User: The target is a DUF4258 domain-containing protein from Micrococcales.

Target sequence: MPIEWTTSAGKHKVPREDVLYAIANATGSEELQGHPGETTTVYVGHPHGQTDRYIEVIVAVRPPATLTIFHAMPLTDLYRHLI

Starting minibinder: GPSPFEIFKEQMKAAAEENGLPTFDAEDLIDVLDDFREYFASSPDDSDDEEEIVAILQANFLRILRILLRFRARRRA

Computed backbone of the complex, before any changes:
Amino acid sequence: MPIEWTTSAGKHKVPREDVLYAIANATGSEELQGHPGETTTVYVGHPHGQTDRYIEVIVAVRPPATLTIFHAMPLTDLYRHLI
Amino acid sequence: GPSPFEIFKEQMKAAAEENGLPTFDAEDLIDVLDDFREYFASSPDDSDDEEEIVAILQANFLRILRILLRFRARRRA
């Protein structure tokens, strides 16, 4: 399945490997409002093992097979409830 | 008249001011909403109308605002 990255997903300079790790190992997630026919989800998780730091990542999944990451940065108060 | 996105931005500013939202929380909120707008405005096959995008932004704004106001009420004490 192709993974797409918007320009904005890179603006806070979180390495793509850390983003993928946080999605795969999220401590919390929730579905957000997005386009009908897509599922938009925020994930909160560690960027790698052996750290207390968290990042927040927002993805949209468009059937049949596209995942787009459009927001990634160090955790803010906006999504701290998902720790 | 103003576009739906300009109306949304005015409502967001008014709500933040009315509720005394701290500047750094407002900046983070604007940052995430800009990322939403960039993604949803770039959808490749939409006839899409700005009103649908604004509705998505409004829903996400209201969700976040409720969360921040709950934390802010505790911090004011």

Model: Every structure and binding outcome here comes from computation rather than experiment.

User: In the first trial, do the binder swaps D35V+F71Y bring stronger predicted binding than the starting reference?

Model: No, predicted binding weakens sharply. Binder D35, on helix 2, hydrogen-bonds to target S8 and H71 and forms a salt bridge with K11. Valine's side chain can do neither, and the variant has no reliable placement. F71 has no lasting target contact, so D35V is the likelier cause, though it isn't isolated.

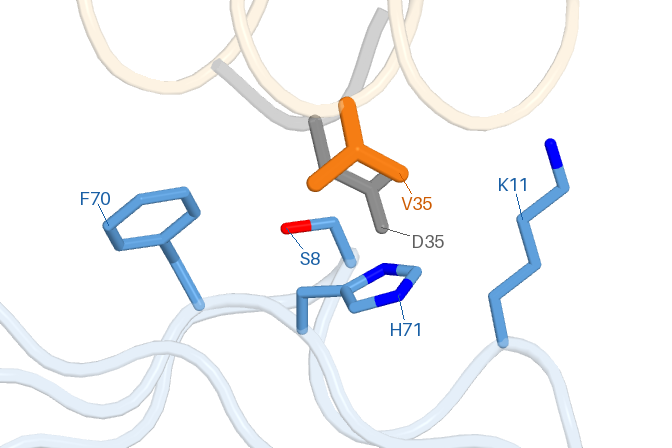
D35V beside target S8, K11, F70 and H71, with the old side chain gray, the new one orange and target residues blue. Dashes in these pictures mark polar contacts in a single prediction; the text follows the consensus of the predictions, so the two can differ.

User: What would you anticipate for binding with D35L+E52H+I56N?

Model: A steep predicted decline, with no dependable pose. Leucine also removes D35's charge. On helix 3, E52 only grazes target H35 and P36, but I56 rests against Q33 and G34, where polar asparagine may fit poorly. Any of these swaps could contribute.

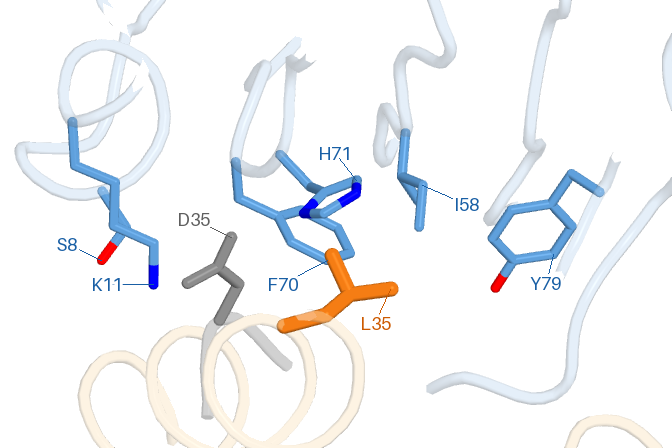
D35L laid onto the earlier design's pose, near target S8, K11 and H71.

User: Is predicted binding better after F36M, or not?

Model: Much better, and this becomes the reference. Binder F36, on helix 2, lies against target L32, I58 and F70; methionine keeps only F70. Meanwhile, binder F40 gains a backbone hydrogen bond to target H35, and binder S43 a hydrogen bond to R62. A flexible chain replacing a rigid ring may let these neighbours settle closer.

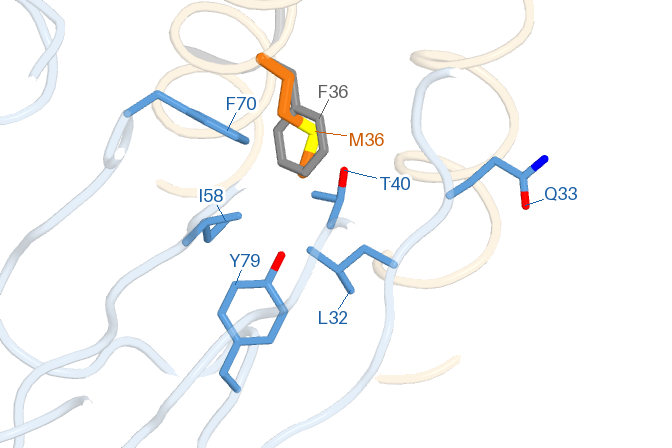
F36M among target L32, I58 and F70.

User: Classify E6D as enhancing, reducing or neutral for predicted affinity.

Model: Neutral, so the reference stands. Neither acid at this helix 1 position holds a contact with the target, and the charge is preserved.

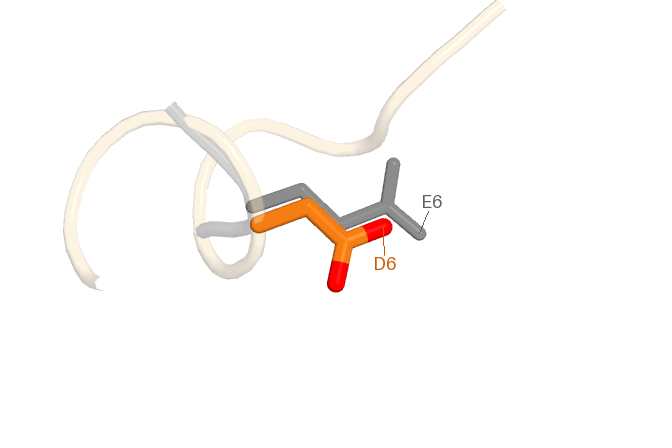
E6D, with no target residue close enough to be drawn.

User: Is L68F+F71I expected to make the binder stickier?

Model: No, less sticky in the prediction. On helix 3, F68 touches target D77 and L78 just as leucine does. Binder F71 leans on target R80 in the reference, and isoleucine loses that, while binder L29 picks up L78. Losing the ring at 71 may hurt, but so might extra bulk at 68.

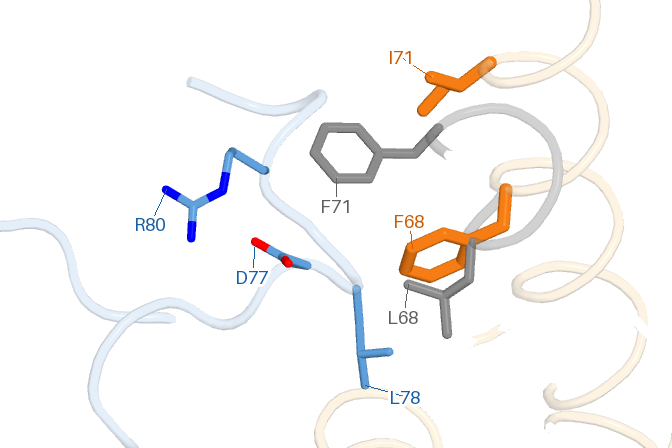
L68F+F71I near target D77, L78 and R80.

User: Is E38K+Y39W+N60D predicted to improve on the reference?

Model: No, it is a large step backward, without a trustworthy pose. In the reference, binder E38 hydrogen-bonds to target S8, and binder N60 to the backbone of Q33. Binder Y39 hydrogen-bonds to the target's E38 and nestles against A60, T68 and F70. The swaps reverse a charge, enlarge a ring and remove a hydrogen-bond donor, so the blame can't be divided.

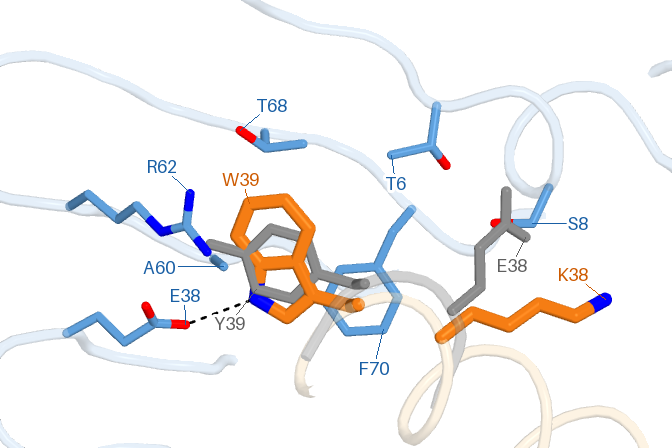
Y39W+E38K near target S8, E38, A60, T68 and F70.

User: Does D28G+I56N strengthen modelled binding?

Model: No, it weakens greatly, and the binder's position becomes uncertain. Binder D28 sits against target T76 and L78; glycine removes that side chain and may loosen helix 2. I56 covers the target's Q33 to H35 loop. Both variants carrying I56N fare badly, but each has other suspects.

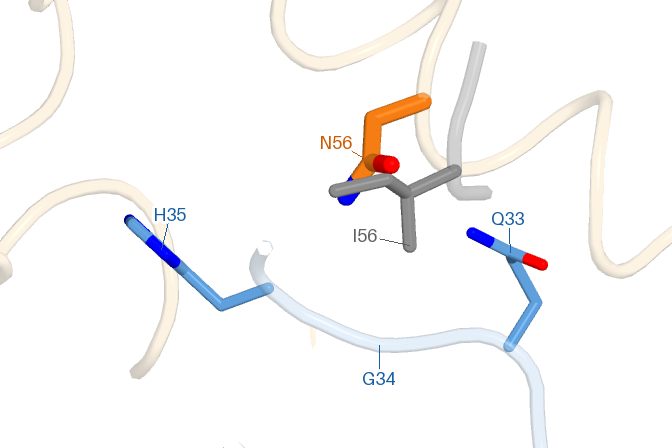
I56N beside target Q33, G34 and H35.

User: What outcome would you expect from M12R+P22S+L29A?

Model: An improvement in predicted binding, and all three swaps enter the reference. Binder positions 12, in helix 1, and 22, in a loop, stay off the target, while 29 only brushes L78 before and after. Elsewhere, binder D35 gains a hydrogen bond to target S8 and contact with F70, and binder E38 bonds to S8's backbone. Helix 2 may seat better, though no single swap can be credited.

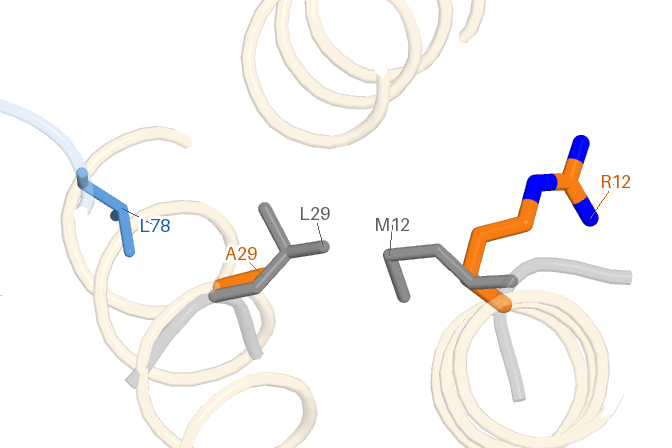
L29A+M12R with target L78.

User: After D46Q+I64W, is computed binding better or not?

Model: Not better; it's worse. Binder W64 keeps isoleucine's contact with target L78 and adds packing and a hydrogen bond with Y79. Loop residue Q46 newly reaches target H35, and binder D28 meets L78. However, binder D35 loses its hydrogen bond to S8, Y39 leaves T6, and F71 leaves D77. The bulky tryptophan may gain local contacts by displacing others.

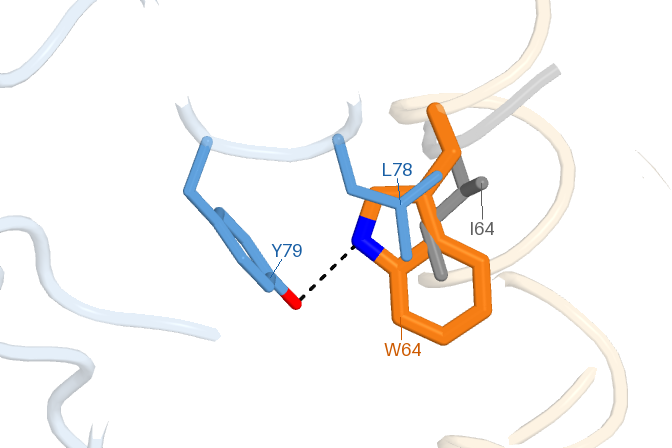
I64W beside target L78 and Y79.

User: How would you classify the predicted affinity effect of D35T+P44D?

Model: Strongly affinity-reducing. Binder T35 still touches target S8, F70 and H71, but without aspartate's hydrogen bonds or K11 salt bridge. Binder E38 also loses S8's backbone and Y39 loses T6, although S43 gains a bond to target H35. D44 gives up proline's faint touch on R62. Filling the space at 35 seems insufficient, with the caveat that the loop changes too.

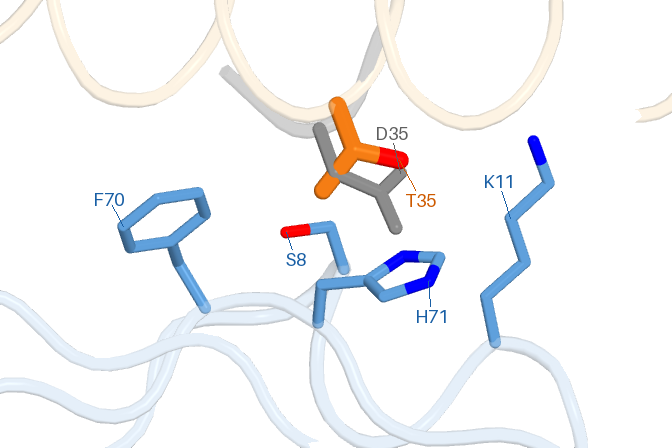
D35T among target S8, K11, F70 and H71.

User: Does D31Q+D34Q+D46T make the modelled binder stickier?

Model: No, far less sticky, and no convincing pose emerges. Binder D31 forms a salt bridge with target K11 and a hydrogen bond with H12. D34 skims K11, and D46 has no stable contact. Removing negative charge beside that lysine is a plausible cause, though the swaps aren't separated.

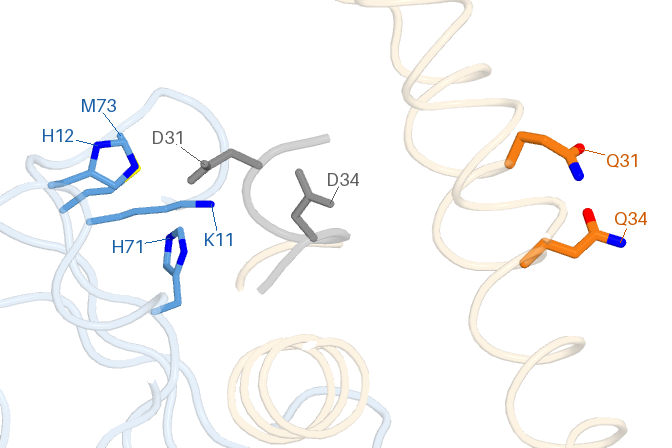
D31Q+D34Q laid onto the earlier design's pose, near target K11 and H12.

User: Is D34E+E52D a predicted improvement on the reference?

Model: No, roughly equal, so the reference stays. The longer binder E34 reaches target K11 for a salt bridge, while the shorter D52 loses a marginal contact with H35 and P36. K11 already pairs with binder D31 and D35, so another acid may add little.

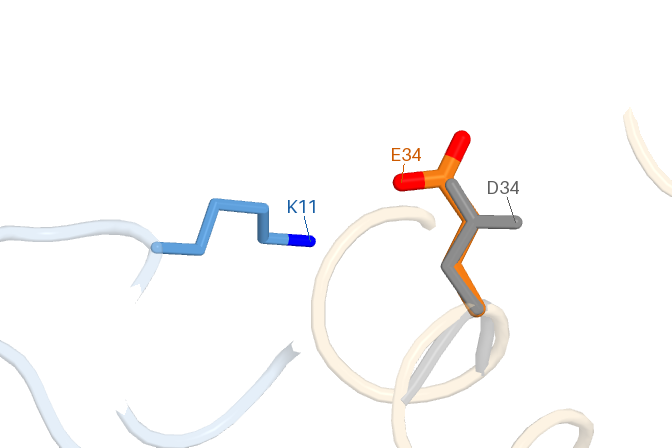
D34E with target K11.

User: Does D35Y alone give stronger predicted binding?

Model: No, binding is expected to weaken drastically, and the complex can't be placed with confidence. This single swap shows that binder position 35 matters in itself. A large neutral ring can't replace the K11 salt bridge and probably crowds the space between target S8, F70 and H71.

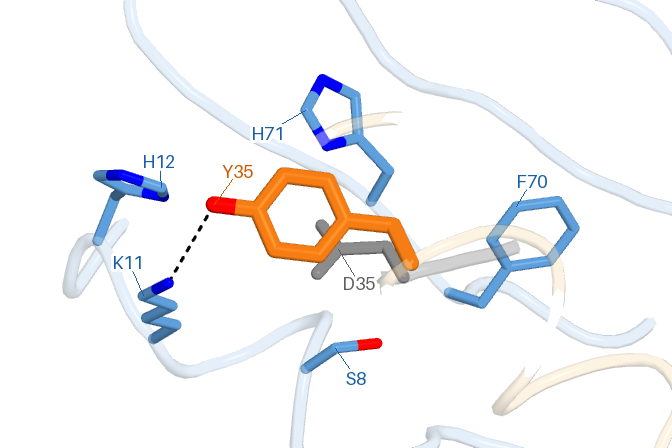
D35Y among target S8, K11, H12, F70 and H71.

User: What do you anticipate from D28S+D35E+Y39F?

Model: A large predicted decline. Binder E35 retains the links to target K11 and H71, but loses the S8 hydrogen bond and F70 contact. F39 lacks the hydroxyl that bonds to target E38, and trades T6 for R62. S28 touches L78 instead of T76. Binder D31 and E38 also lose their hydrogen bonds to target H12 and S8. Aspartate's length may matter alongside its charge, but the other swaps cloud that inference.

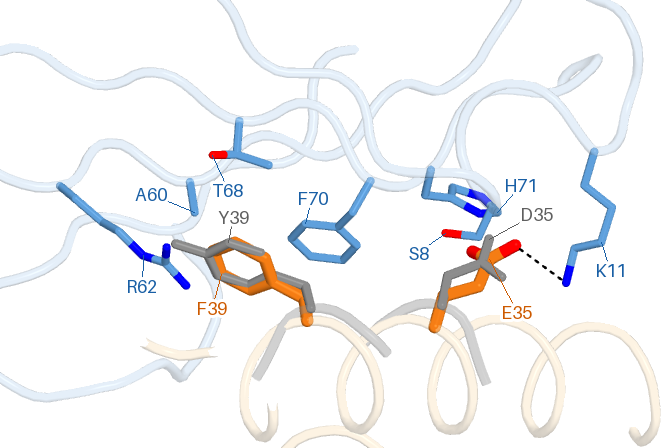
Y39F+D35E near target S8, K11, T68, F70 and H71.

User: With I64V, is binding predicted to be better or not?

Model: It's worse. Valine still meets target L78, but binder V32 loses contact with target H71. Since the tryptophan variant also declines, isoleucine may be the size that best supports this part of the interface.

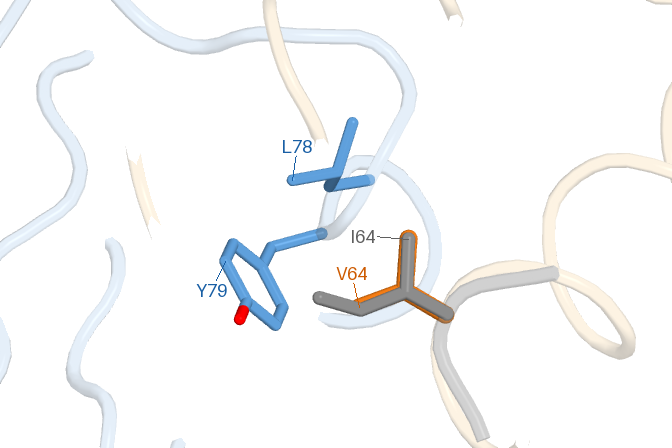
I64V beside target L78 and Y79.

User: Is L21I+I67V enhancing, reducing or neutral for computed affinity?

Model: Affinity-enhancing, and both swaps join the reference. Binder loop position 21 stays clear of the target. V67, on helix 3, rests on target H81 as isoleucine does, and binder D28 gains contact with L78. That small change doesn't clearly explain the gain or identify the swap responsible.

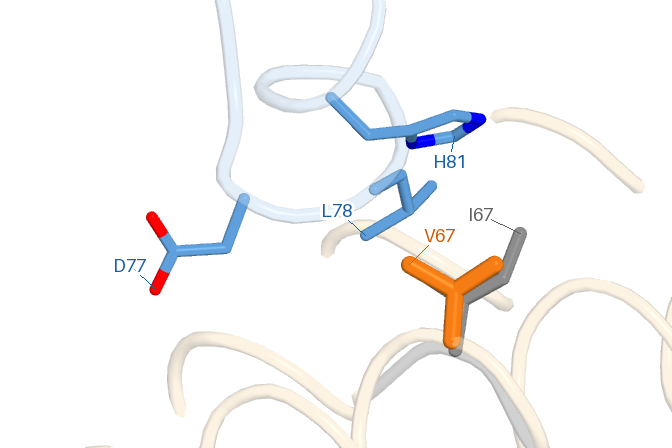
I67V near target D77, L78 and H81.

User: Is the binder predicted to be stickier with E18A+P44A+R72K?

Model: No, about equally sticky, leaving the reference in place. Binder positions 18 and 72 don't engage the target. P44 lies against target R62, whereas alanine only grazes H35. Binder D45 stops packing against R62, but S43 gains hydrogen bonds to H35 and, through its backbone, R62. These changes may cancel.

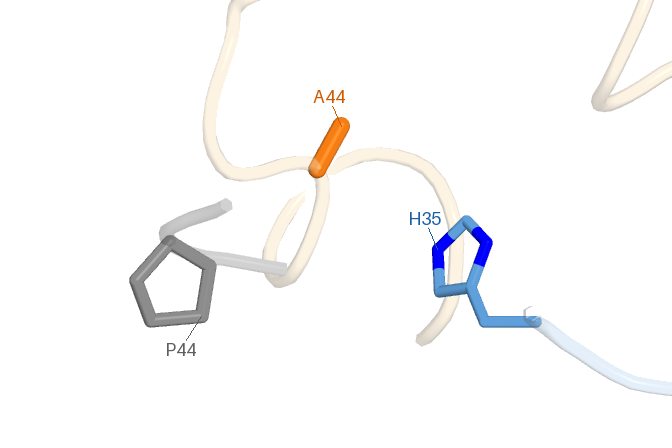
P44A near target H35, with the old binder laid onto the new pose.

User: Is A16L+S43T+P44A expected to improve on the reference?

Model: No, predicted binding is roughly equal, and the reference holds. Binder position 16 remains off the interface. T43 turns serine's glancing contacts into a hydrogen bond with target H35 and packing against R62. A44 again leaves R62, binder D45 loses its packing and salt bridge there, and D28 loses L78. The loop appears to tolerate different arrangements.

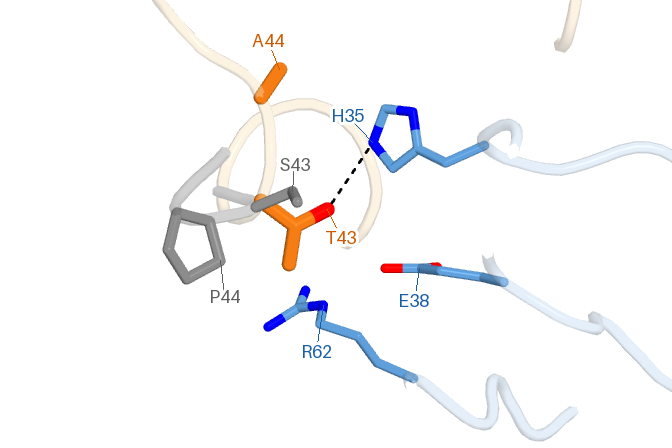
S43T+P44A near target H35, E38 and R62.

User: Which design is best overall?

Model: The one carrying M12R+L21I+P22S+L29A+F36M+I67V. Its predicted binding is far better than the start's, and its modelled interface is confident.

Final sequence: GPSPFEIFKEQRKAAAEENGISTFDAEDAIDVLDDMREYFASSPDDSDDEEEIVAILQANFLRILRVLLRFRARRRA

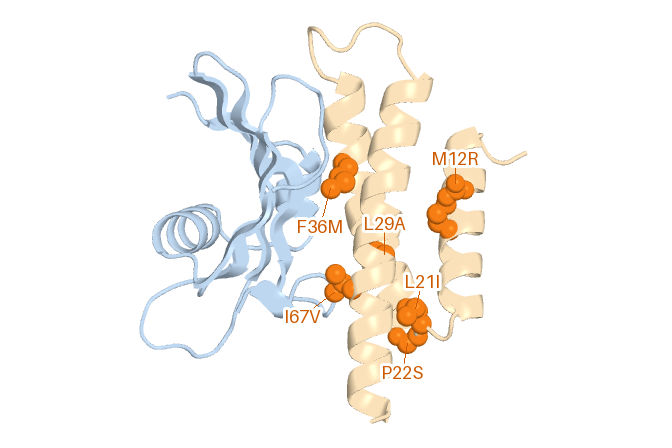
The final complex, with the target pale blue, the binder pale orange and side chains that differ from the start as orange spheres.

User: What does this target want from a binder?

Model: The predictions favor an acidic helix 2 facing target S8, K11, H12 and H71. Binder D35 is central: every variant replacing it fares far worse, although only tyrosine is tested alone. Keeping binder D31, E38 and Y39 is also favored, on evidence from combined swaps, with Y39 offering a ring for target F70 and a hydroxyl for target E38. At binder position 36, flexible methionine is clearly preferred to phenylalanine.

On helix 3, the modelled interface uses I56 and N60 along the target's Q33 loop, R63 opposite E30, and hydrophobic side chains at 64, 67, 68 and 71 along target D77, L78 and H81. Isoleucine suits 64, while valine serves at 67. The binder's loop at 43 and 44 is more forgiving.

The predictions argue against stripping acids from around target K11, shrinking or greatly enlarging binder I64, and adding contacts at the expense of the hydrogen bonds around D35.